Designing an antibody Fv against a DUF982 protein

A surface that mixes arginines, acidic side chains and exposed backbone poses a problem of chemical matching: polar groups that lose their water on binding need new partners, and a charge that suits one residue may repel its neighbor. The helices and loops of this site on the Sinorhizobium DUF982 domain-containing protein presented that problem to an antibody Fv. All structures and outcomes below were computed from a structural model and remain unverified by measurement.

Target sequence: MKEIPWRIALSVRLQNGIERRFCGPYDALDFLEHEWPNHGRRYYQAVRDCRAALSRLQTAEVARLSFIDACIEASMPFAETRGSHTPALRKGTSARRRY

Starting Fv: VH: EVKLEESGGGLVQPGGSMKLSCAASGFTFSNVEMDWVRQSPEKGLEWVAEIKTKFMNYAIHYAESVKGRFTVSRDDSKSSVYLQMNSLRAEDTGIYYCSGGSGLYWGQGTLVTVSA VL: QVVLTQSPGIMSASPGEKVTITCSASSSLRYMYWFQQKPGTSPKLWIYSTSILESGVPARFRGSGSGTSYSLTISRMEAEDAATYYCQQDYSDPVTFGGGTKLEIK

Predicted structure:
């Protein structure tokens, strides 16, 4: 399975307080399926759209928006990572959306 | 295999009470938000209530038409969701489904008839 | 709440005909769900995210639309496609359904 990098990655504060960078729908889907705390409407939307993007039935940007909605549903603050296509020598720890 | 099975429907007089049950299997019930949806020939499909997971403090929302009369609850240890219906009216008549997974999972439905 | 208006309420189509069912929303949405229901059975999720077919749904089905205007299209009607189709939204609270379109085979 091959990642489809988002143009702008996301940095998310997880329930345990750790910040984790998500770079595309493959990365997001793996986390949704194995570690997501609550399966509400936005969770299922994100899972479906990430899978559809990896199968090229949906755009990666729609999957990104659906993943953002799932983060909001689960009360996980997020920020868009500036300079998101820089080779990943560091976690996405830069700017966050204010809550 | 995911299975949802509703029970408890039947005939009831206006003003009466009835409790519906939905037993779930084939998925991790405690992580999944659950809904009640009803269906009648006059109104088609109508969302009735939702109950969220423990992570969301079991938050509950009702359709305006049933607020104050219906109470939804869940028991994660029994993988079950319930709908207590009080002060029933003729317009509450219909097939009641439990549903989960944002429309992925539906039971077979249980018929509730409110008639004098 | 968002009112979903489906058109037509009832229609018939011959085998091989193209079928289009519409769903109009009272306010702008970002996506739409479609459900298929046959008599005596519960609804089945058919299309999600406006255009993505649920697993097992035949490729002759298409979903499209944006904003306030959505449609479900069957490129070539088959007998097994006779059912009632509902659009549904959960973008704006509360969840609402369209009134349904009963599709019959001629």
């Amino acid at each position: 399975m091959k990642e489809i990098p988002w143009r702008i990655a996301l940095s998310v504060r997880l329930q345990n307080g750790i910040e984790r960078r998500f770079c595309g729908p493959y990365d997001a889907l793996d986390f949704l399926e194995h570690e997501w705390p609550n399966h509400g409407r936005r969770y299922y939307q994100a899972v479906r759209d990430c899978r559809a993007a990896l199968s090229r039935l949906q755009t990666a940007e729609v999957a990104r928006l659906s993943f953002i909605d799932a983060c909001i549903e689960a009360s996980m603050p997020f920020a868009e990572t500036r300079g998101s296509h820089t080779p990943a020598l560091r976690k996405g720890t830069s700017a966050r959306r204010r809550y | 295999e995911v299975k949802l099975e509703e029970s408890g429907g039947g005939l009831v007089q206006p003003g009466g009470s009835m409790k519906l049950s939905c037993a779930a299997s084939g998925f991790t019930f405690s992580n999944v938000e659950m809904d009640w949806v009803r269906q009648s020939p006059e109104k088609g499909l109508e969302w009735v209530a939702e109950i969220k997971t423990k992570f969301m403090n079991y938050a509950i929302h009702y359709a305006e038409s049933v607020k104050g009369r219906f109470t939804v609850s869940r028991d994660d240890s029994k993988s079950s969701v319930y709908l207590q219906m009080n002060s029933l009216r003729a317009e509450d008549t219909g097939i009641y489904y439990c549903s989960g997974g944002s429309g992925l999972y539906w039971g077979q439905g249980t018929l509730v008839t409110v008639s004098a | 709440q968002v009112v979903l208006t489906q058109s037509p309420g009832i229609m018939s189509a011959s085998p091989g005909e193209k079928v289009t069912i519409t769903c109009s929303a009272s306010s702008s949405l970002r996506y739409m769900y479609w459900f298929q229901q046959k008599p005596g059975t519960s609804p089945k999720l058919w299309i999600y995210s406006t255009s993505i077919l649920e697993s097992g749904v035949p490729a002759r089905f298409r979903g499209s639309g944006s904003g306030t205007s959505y449609s479900l299209t069957i490129s070539r009607m088959e007998a097994e496609d006779a059912a009632t189709y509902y659009c549904q939204q959960d973008y704006s609270d509360p969840v609402t359904f369209g009134g349904g379109t009963k599709l019959e085979i001629k």

The prefixes H: and L: mark the binder's heavy and light chains, and target residues have no prefix. Numbering is sequential along each chain. Each variant was made from and compared with the current lead, initially the starting Fv.

1. The combination of H:V32->I, H:S102->K and L:V95->I was predicted to be deleterious and was not kept. In the lead, H:V32 grazed H39 and Y44, L:V95 rested against R41, and H:S102 lay against R41 and Y44 while its backbone hydrogen-bonded to R48. The variant could not be placed reliably on the target. A lysine near two arginines may have been repelled, although the larger isoleucines could also have contributed.

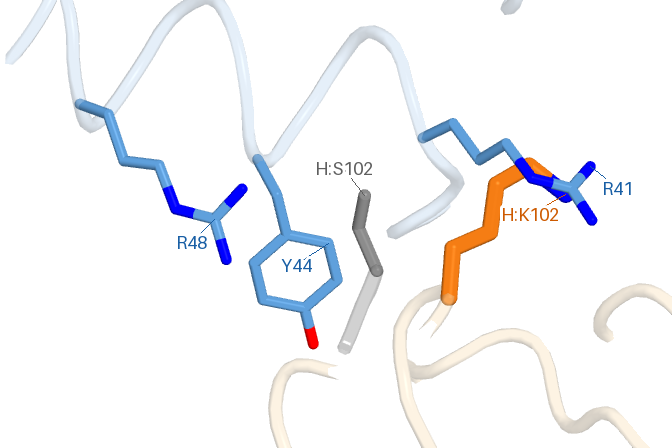
H:S102->K is overlaid on the lead's pose, with the old side chain gray, the new one orange, and target residues R41, Y44 and R48 blue. Throughout, dashed lines are the polar contacts of just the one model drawn; the discussion ignores those that don't recur across predictions.

2. With L:Y48->R, predicted binding was much weaker, and the lead stood. This framework tyrosine had packed against the target's R48, whereas the variant had no dependable binding geometry. An aromatic ring is a good partner for arginine, and a second positive charge probably turned that attraction into repulsion.

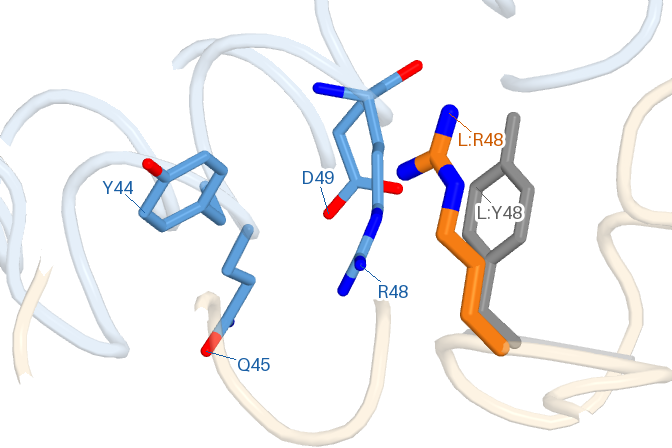
L:Y48->R is overlaid on the lead's pose beside Y44, Q45, R48 and D49.

3. The variant carrying H:V32->F, H:F55->I and L:Y48->S greatly underperformed in silico and was discarded. H:F55, in CDR-H2, had nestled among Q15, P37, N38 and A74. Its ring and that of L:Y48 were removed, while a new one appeared near H39 and Y44. Lost packing and added crowding were both plausible causes, but no trustworthy complex emerged to distinguish them.

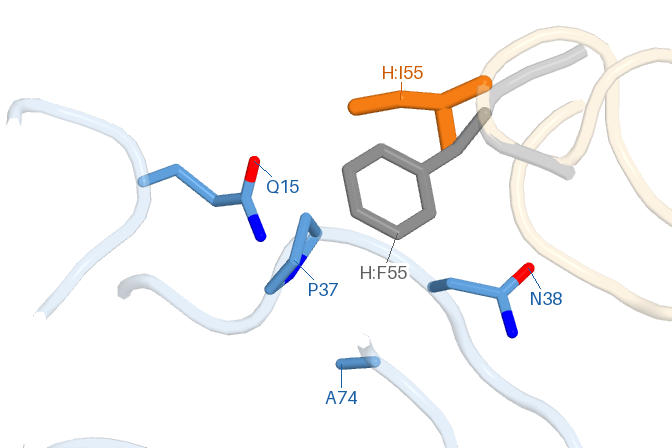
H:F55->I is superimposed on the lead's pose among Q15, P37, N38 and A74.

4. L:S49->N was strongly disfavored by the calculation, so serine stayed. Its hydroxyl, in CDR-L2, had hydrogen-bonded to D49 and Q58; with asparagine, the binding mode became uncertain. Both side chains are polar, which suggested that length and bonding geometry mattered here.

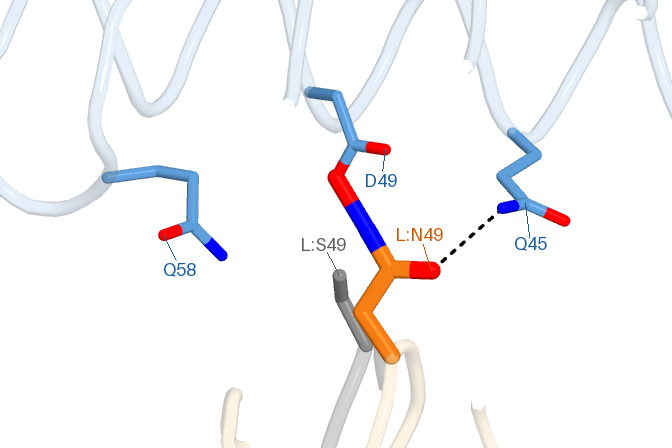
L:S49->N is shown with Q45, D49 and Q58.

5. Together, H:M56->L, H:G101->W and L:S49->T had a large negative predicted effect and were dropped. H:M56 had only brushed N38 and E73, but the H:G101 backbone had bonded to R48, and L:S49 to D49 and Q58. The new contacts could not be assigned with confidence. Tryptophan may have crowded CDR-H3, or threonine's methyl group may have displaced its hydroxyl, but neither effect was isolated.

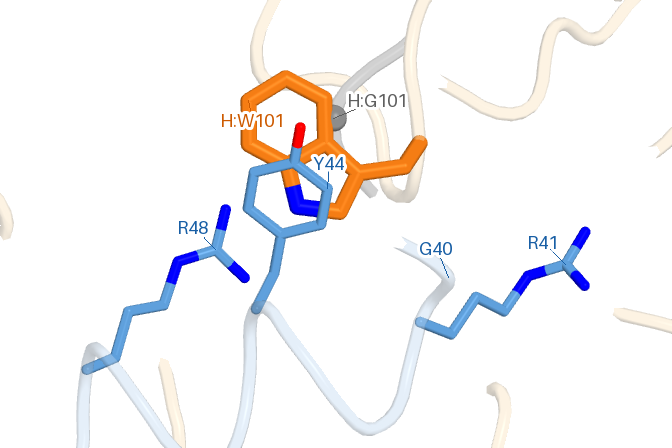
H:G101->W is laid over the lead's pose near G40, R41, Y44 and R48.

6. The set H:L104->I, L:D90->Y and L:Y91->F was predicted to be neutral, leaving the lead unchanged. L:Y90 gave up the aspartate's salt bridge to R42 but packed against it and added hydrogen bonds to Q45 and the R41 backbone. H:I104 reached R48 as well as Y44, and L:F91 met Y99. Elsewhere, L:Y31 traded its R42 bond for contacts with V62 and S66, L:Y33 bonded to Q45, and H:S102 lost its contacts with Y44 and R48. Gains and losses apparently balanced.

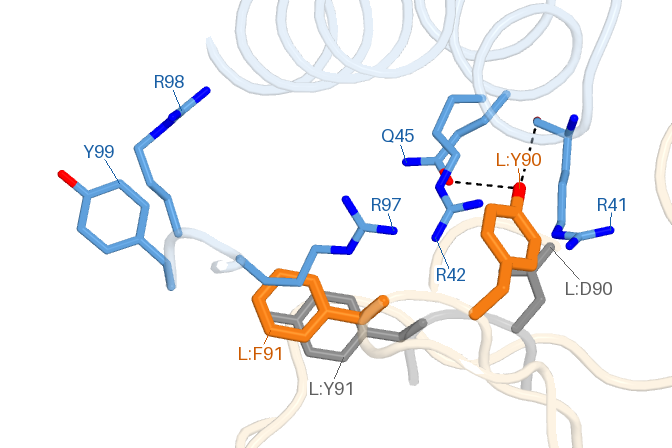
L:D90->Y and L:Y91->F appear with R41, R42, Q45 and Y99.

7. H:Y105->N outperformed the current lead in silico and was carried forward. The tyrosine had made only glancing contact with Y44, the asparagine made no persistent target contact, and the H:S102 backbone lost its bond to R48. These contacts did not explain the gain.

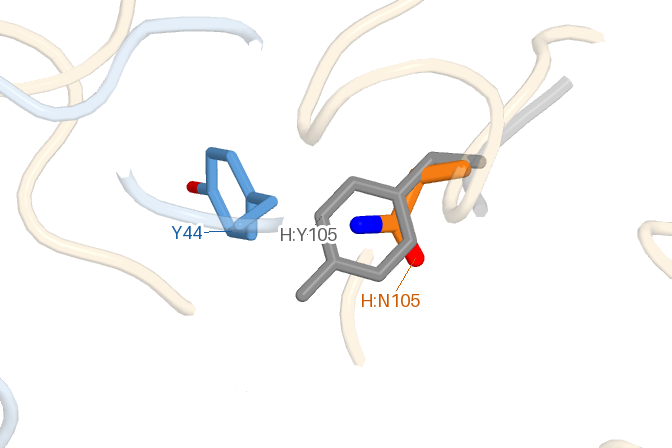
H:Y105->N is shown beside Y44.

8. The calculation disfavored the combination of H:L104->M, L:Y48->R and L:S49->E, which was not retained. H:M104, like the leucine, hardly reached R48. L:R48 still packed against the target's R48, bringing like charges together. L:E49 formed a salt bridge with that target arginine, but lost the serine's hydrogen bonds and sat near the acidic D49. The two repulsions may have outweighed the bridge and the new hydrogen bonds from L:R30 to S66, L:Y31 to D49 and the L:Y91 backbone to R42.

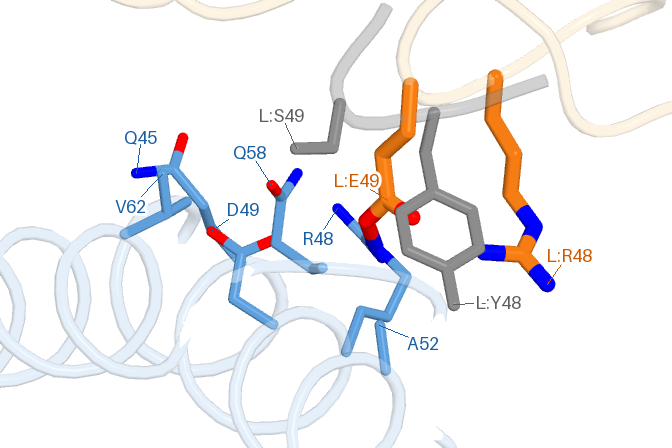
L:S49->E and L:Y48->R are drawn with Q45, R48, D49 and Q58.

9. For L:Y91->W, predicted binding was weaker, and tyrosine was kept. A marginal contact with R42 became a backbone hydrogen bond, L:Y33 bonded to R48, and L:D93 formed a salt bridge with R41. However, R41 lost its bridges to both H:D35 and H:E50, suggesting that this acidic pair was worth more than the new contacts.

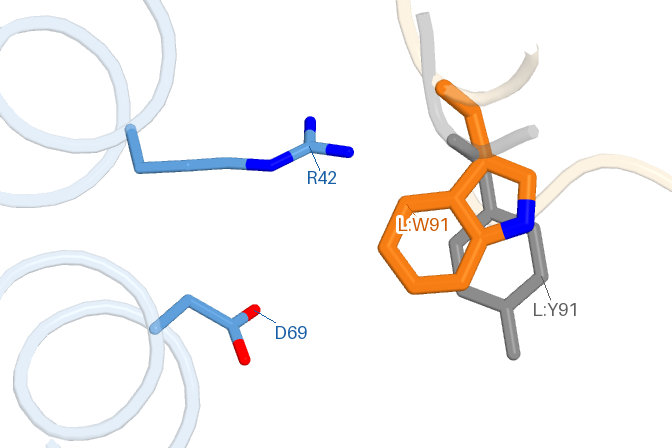
L:Y91->W appears with R42 and D69.

10. H:M56->K was predicted to be strongly beneficial, and the variant became the current lead. Methionine had packed against N38 in the preceding lead, whereas lysine hydrogen-bonded to the E73 backbone. Packing was lost between H:E33 and N38 and between H:S102 and R41. E73 lay near the end of a helix, where exposed carbonyls and its own negative charge probably suited a long, positively charged donor.

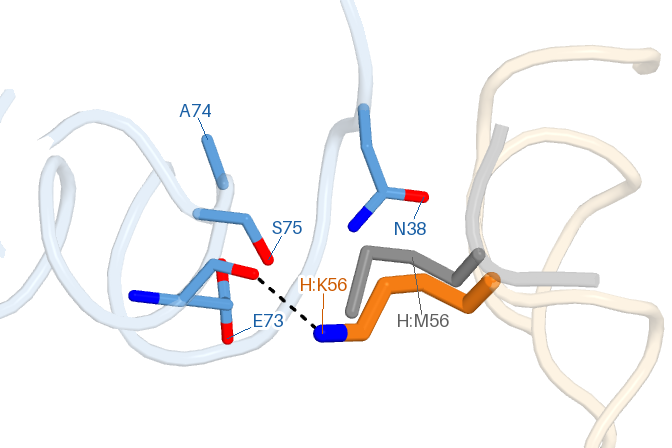
H:M56->K is shown with N38, E73, A74 and S75.

11. H:E33->Q left predicted binding about the same and was not adopted. The amide removed a negative charge near E73 and kept the backbone bond with H39, while L:Y31 gained a bond to Q45. Losing the glutamate's hydrogen bond to N38 and its packing against G40 may have offset these benefits.

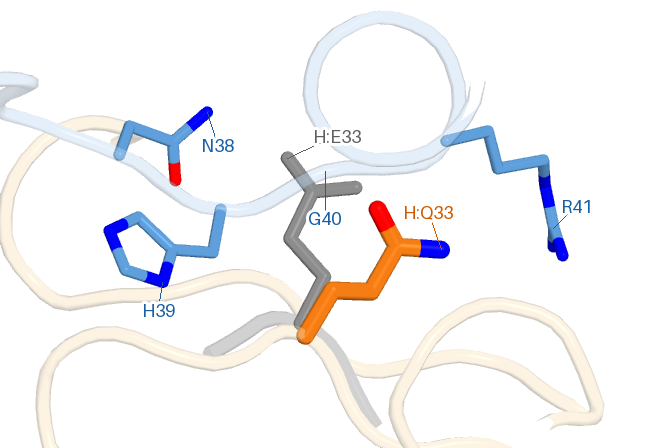
H:E33->Q is drawn with N38, H39, G40 and R41.

12. The reversion H:N105->Y had a neutral predicted effect, so asparagine remained. The faint contact with Y44 returned, and H:S102 gained a hydrogen bond to R48. Asparagine's earlier advantage therefore seemed to depend on the surrounding sequence.

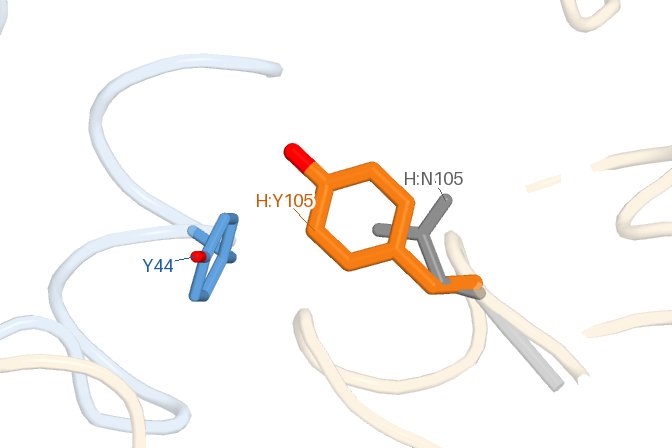
H:N105->Y appears beside Y44.

13. The variant combining H:N31->K, H:E33->Q and H:F55->Y was favored by the calculation and became the current lead. H:K31 kept the backbone pairing with H39, added packing against it, and bonded to the W36 backbone. H:Y55 lost contact with Q15 but stayed against P37, N38 and A74, gaining a bond to the A74 backbone. H:Q33 kept only its H39 backbone bond, and H:K56 gained packing against N38. Since H:E33->Q alone had been neutral, the new bonds to target backbone offered a likely explanation, though no single replacement could be credited.

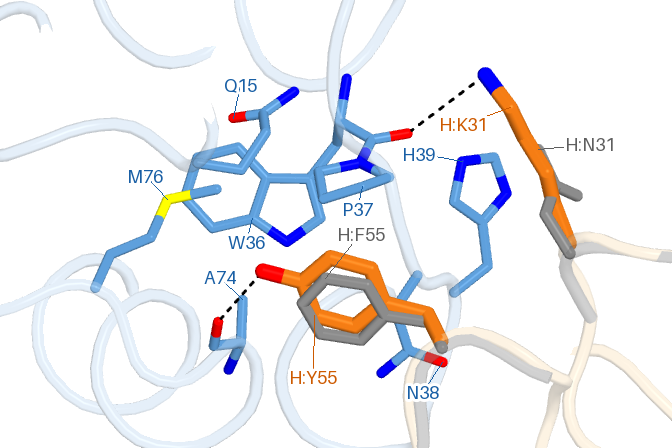
H:F55->Y and H:N31->K are shown with W36, P37, N38, H39 and A74.

14. L:D90->K was predicted to be severely deleterious and was rejected. The aspartate had packed against R41 and held R42 through a salt bridge and a backbone hydrogen bond; with lysine, no reliable complex was obtained. Uncharged tyrosine had been tolerated here in variant 6, alongside other replacements, so repulsion from the two arginines was a likelier cause than loss of the bridge alone.

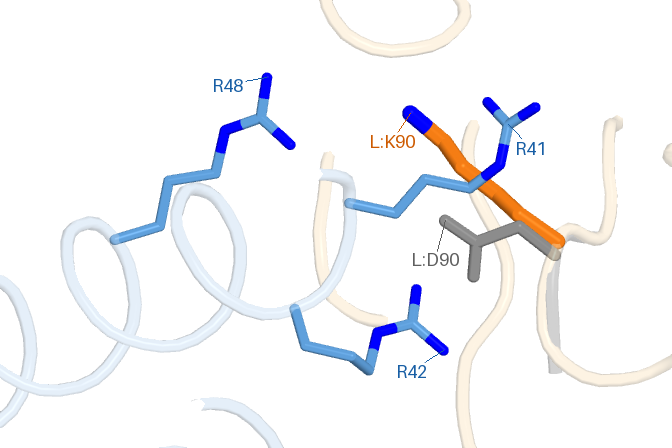
L:D90->K is overlaid on the lead's pose near R41, R42 and R48.

15. With H:K31->R, H:D35->N and H:Y55->F, predicted binding was far weaker, and the lead was retained. The replacements altered the side chain bonded to W36, neutralized a salt-bridge partner of R41, and removed the hydroxyl that had presumably bonded to A74. The variant's placement was uncertain. A weakened hold on R41 would agree with variant 9, but the three effects could not be separated.

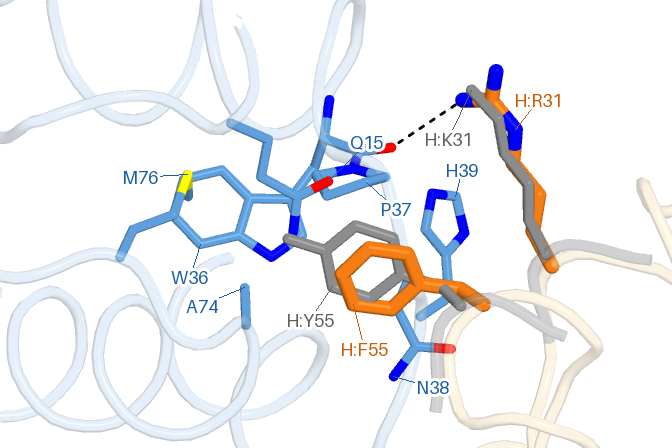
H:Y55->F and H:K31->R appear with W36, P37, N38, H39 and A74.

The best design overall was variant 13, which carried H:N31->K, H:E33->Q, H:F55->Y, H:M56->K and H:Y105->N. Its interface was modelled with confidence, and its predicted binding was far stronger than that of the starting Fv.

Final Fv: VH: EVKLEESGGGLVQPGGSMKLSCAASGFTFSKVQMDWVRQSPEKGLEWVAEIKTKYKNYAIHYAESVKGRFTVSRDDSKSSVYLQMNSLRAEDTGIYYCSGGSGLNWGQGTLVTVSA VL: QVVLTQSPGIMSASPGEKVTITCSASSSLRYMYWFQQKPGTSPKLWIYSTSILESGVPARFRGSGSGTSYSLTISRMEAEDAATYYCQQDYSDPVTFGGGTKLEIK

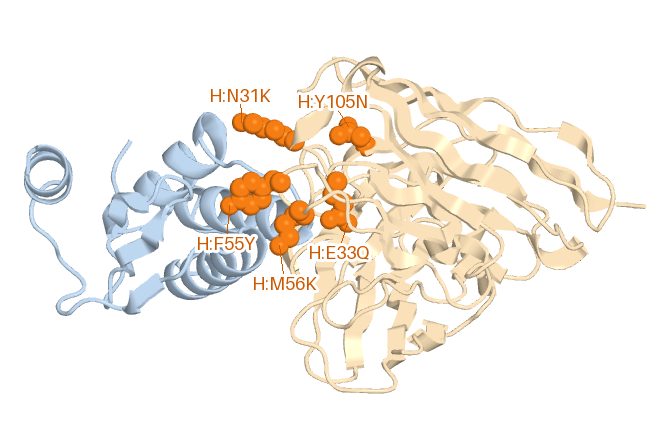
The whole final complex is shown with the target pale blue, the binder pale orange, and side chains that differ from the start as orange spheres.

For this target, the predictions favored acidic or aromatic partners for the central arginines: H:D35 and H:E50 for R41, L:D90 for R42, and the ring of L:Y48 for R48. They also favored keeping a small hydroxyl at L:S49, facing D49, and possibly the compact H:G101 and H:S102, whose backbones met R48. Along the target's exposed backbone, they favored hydrogen-bond donors, most clearly H:K56 at E73 and, as part of a combined change, H:K31 at W36 and the aromatic H:Y55 at A74. They disfavored added positive charge beside the arginines, larger side chains at L:S49, and changes that cost R41 its heavy-chain acidic pair, even when new contacts appeared elsewhere.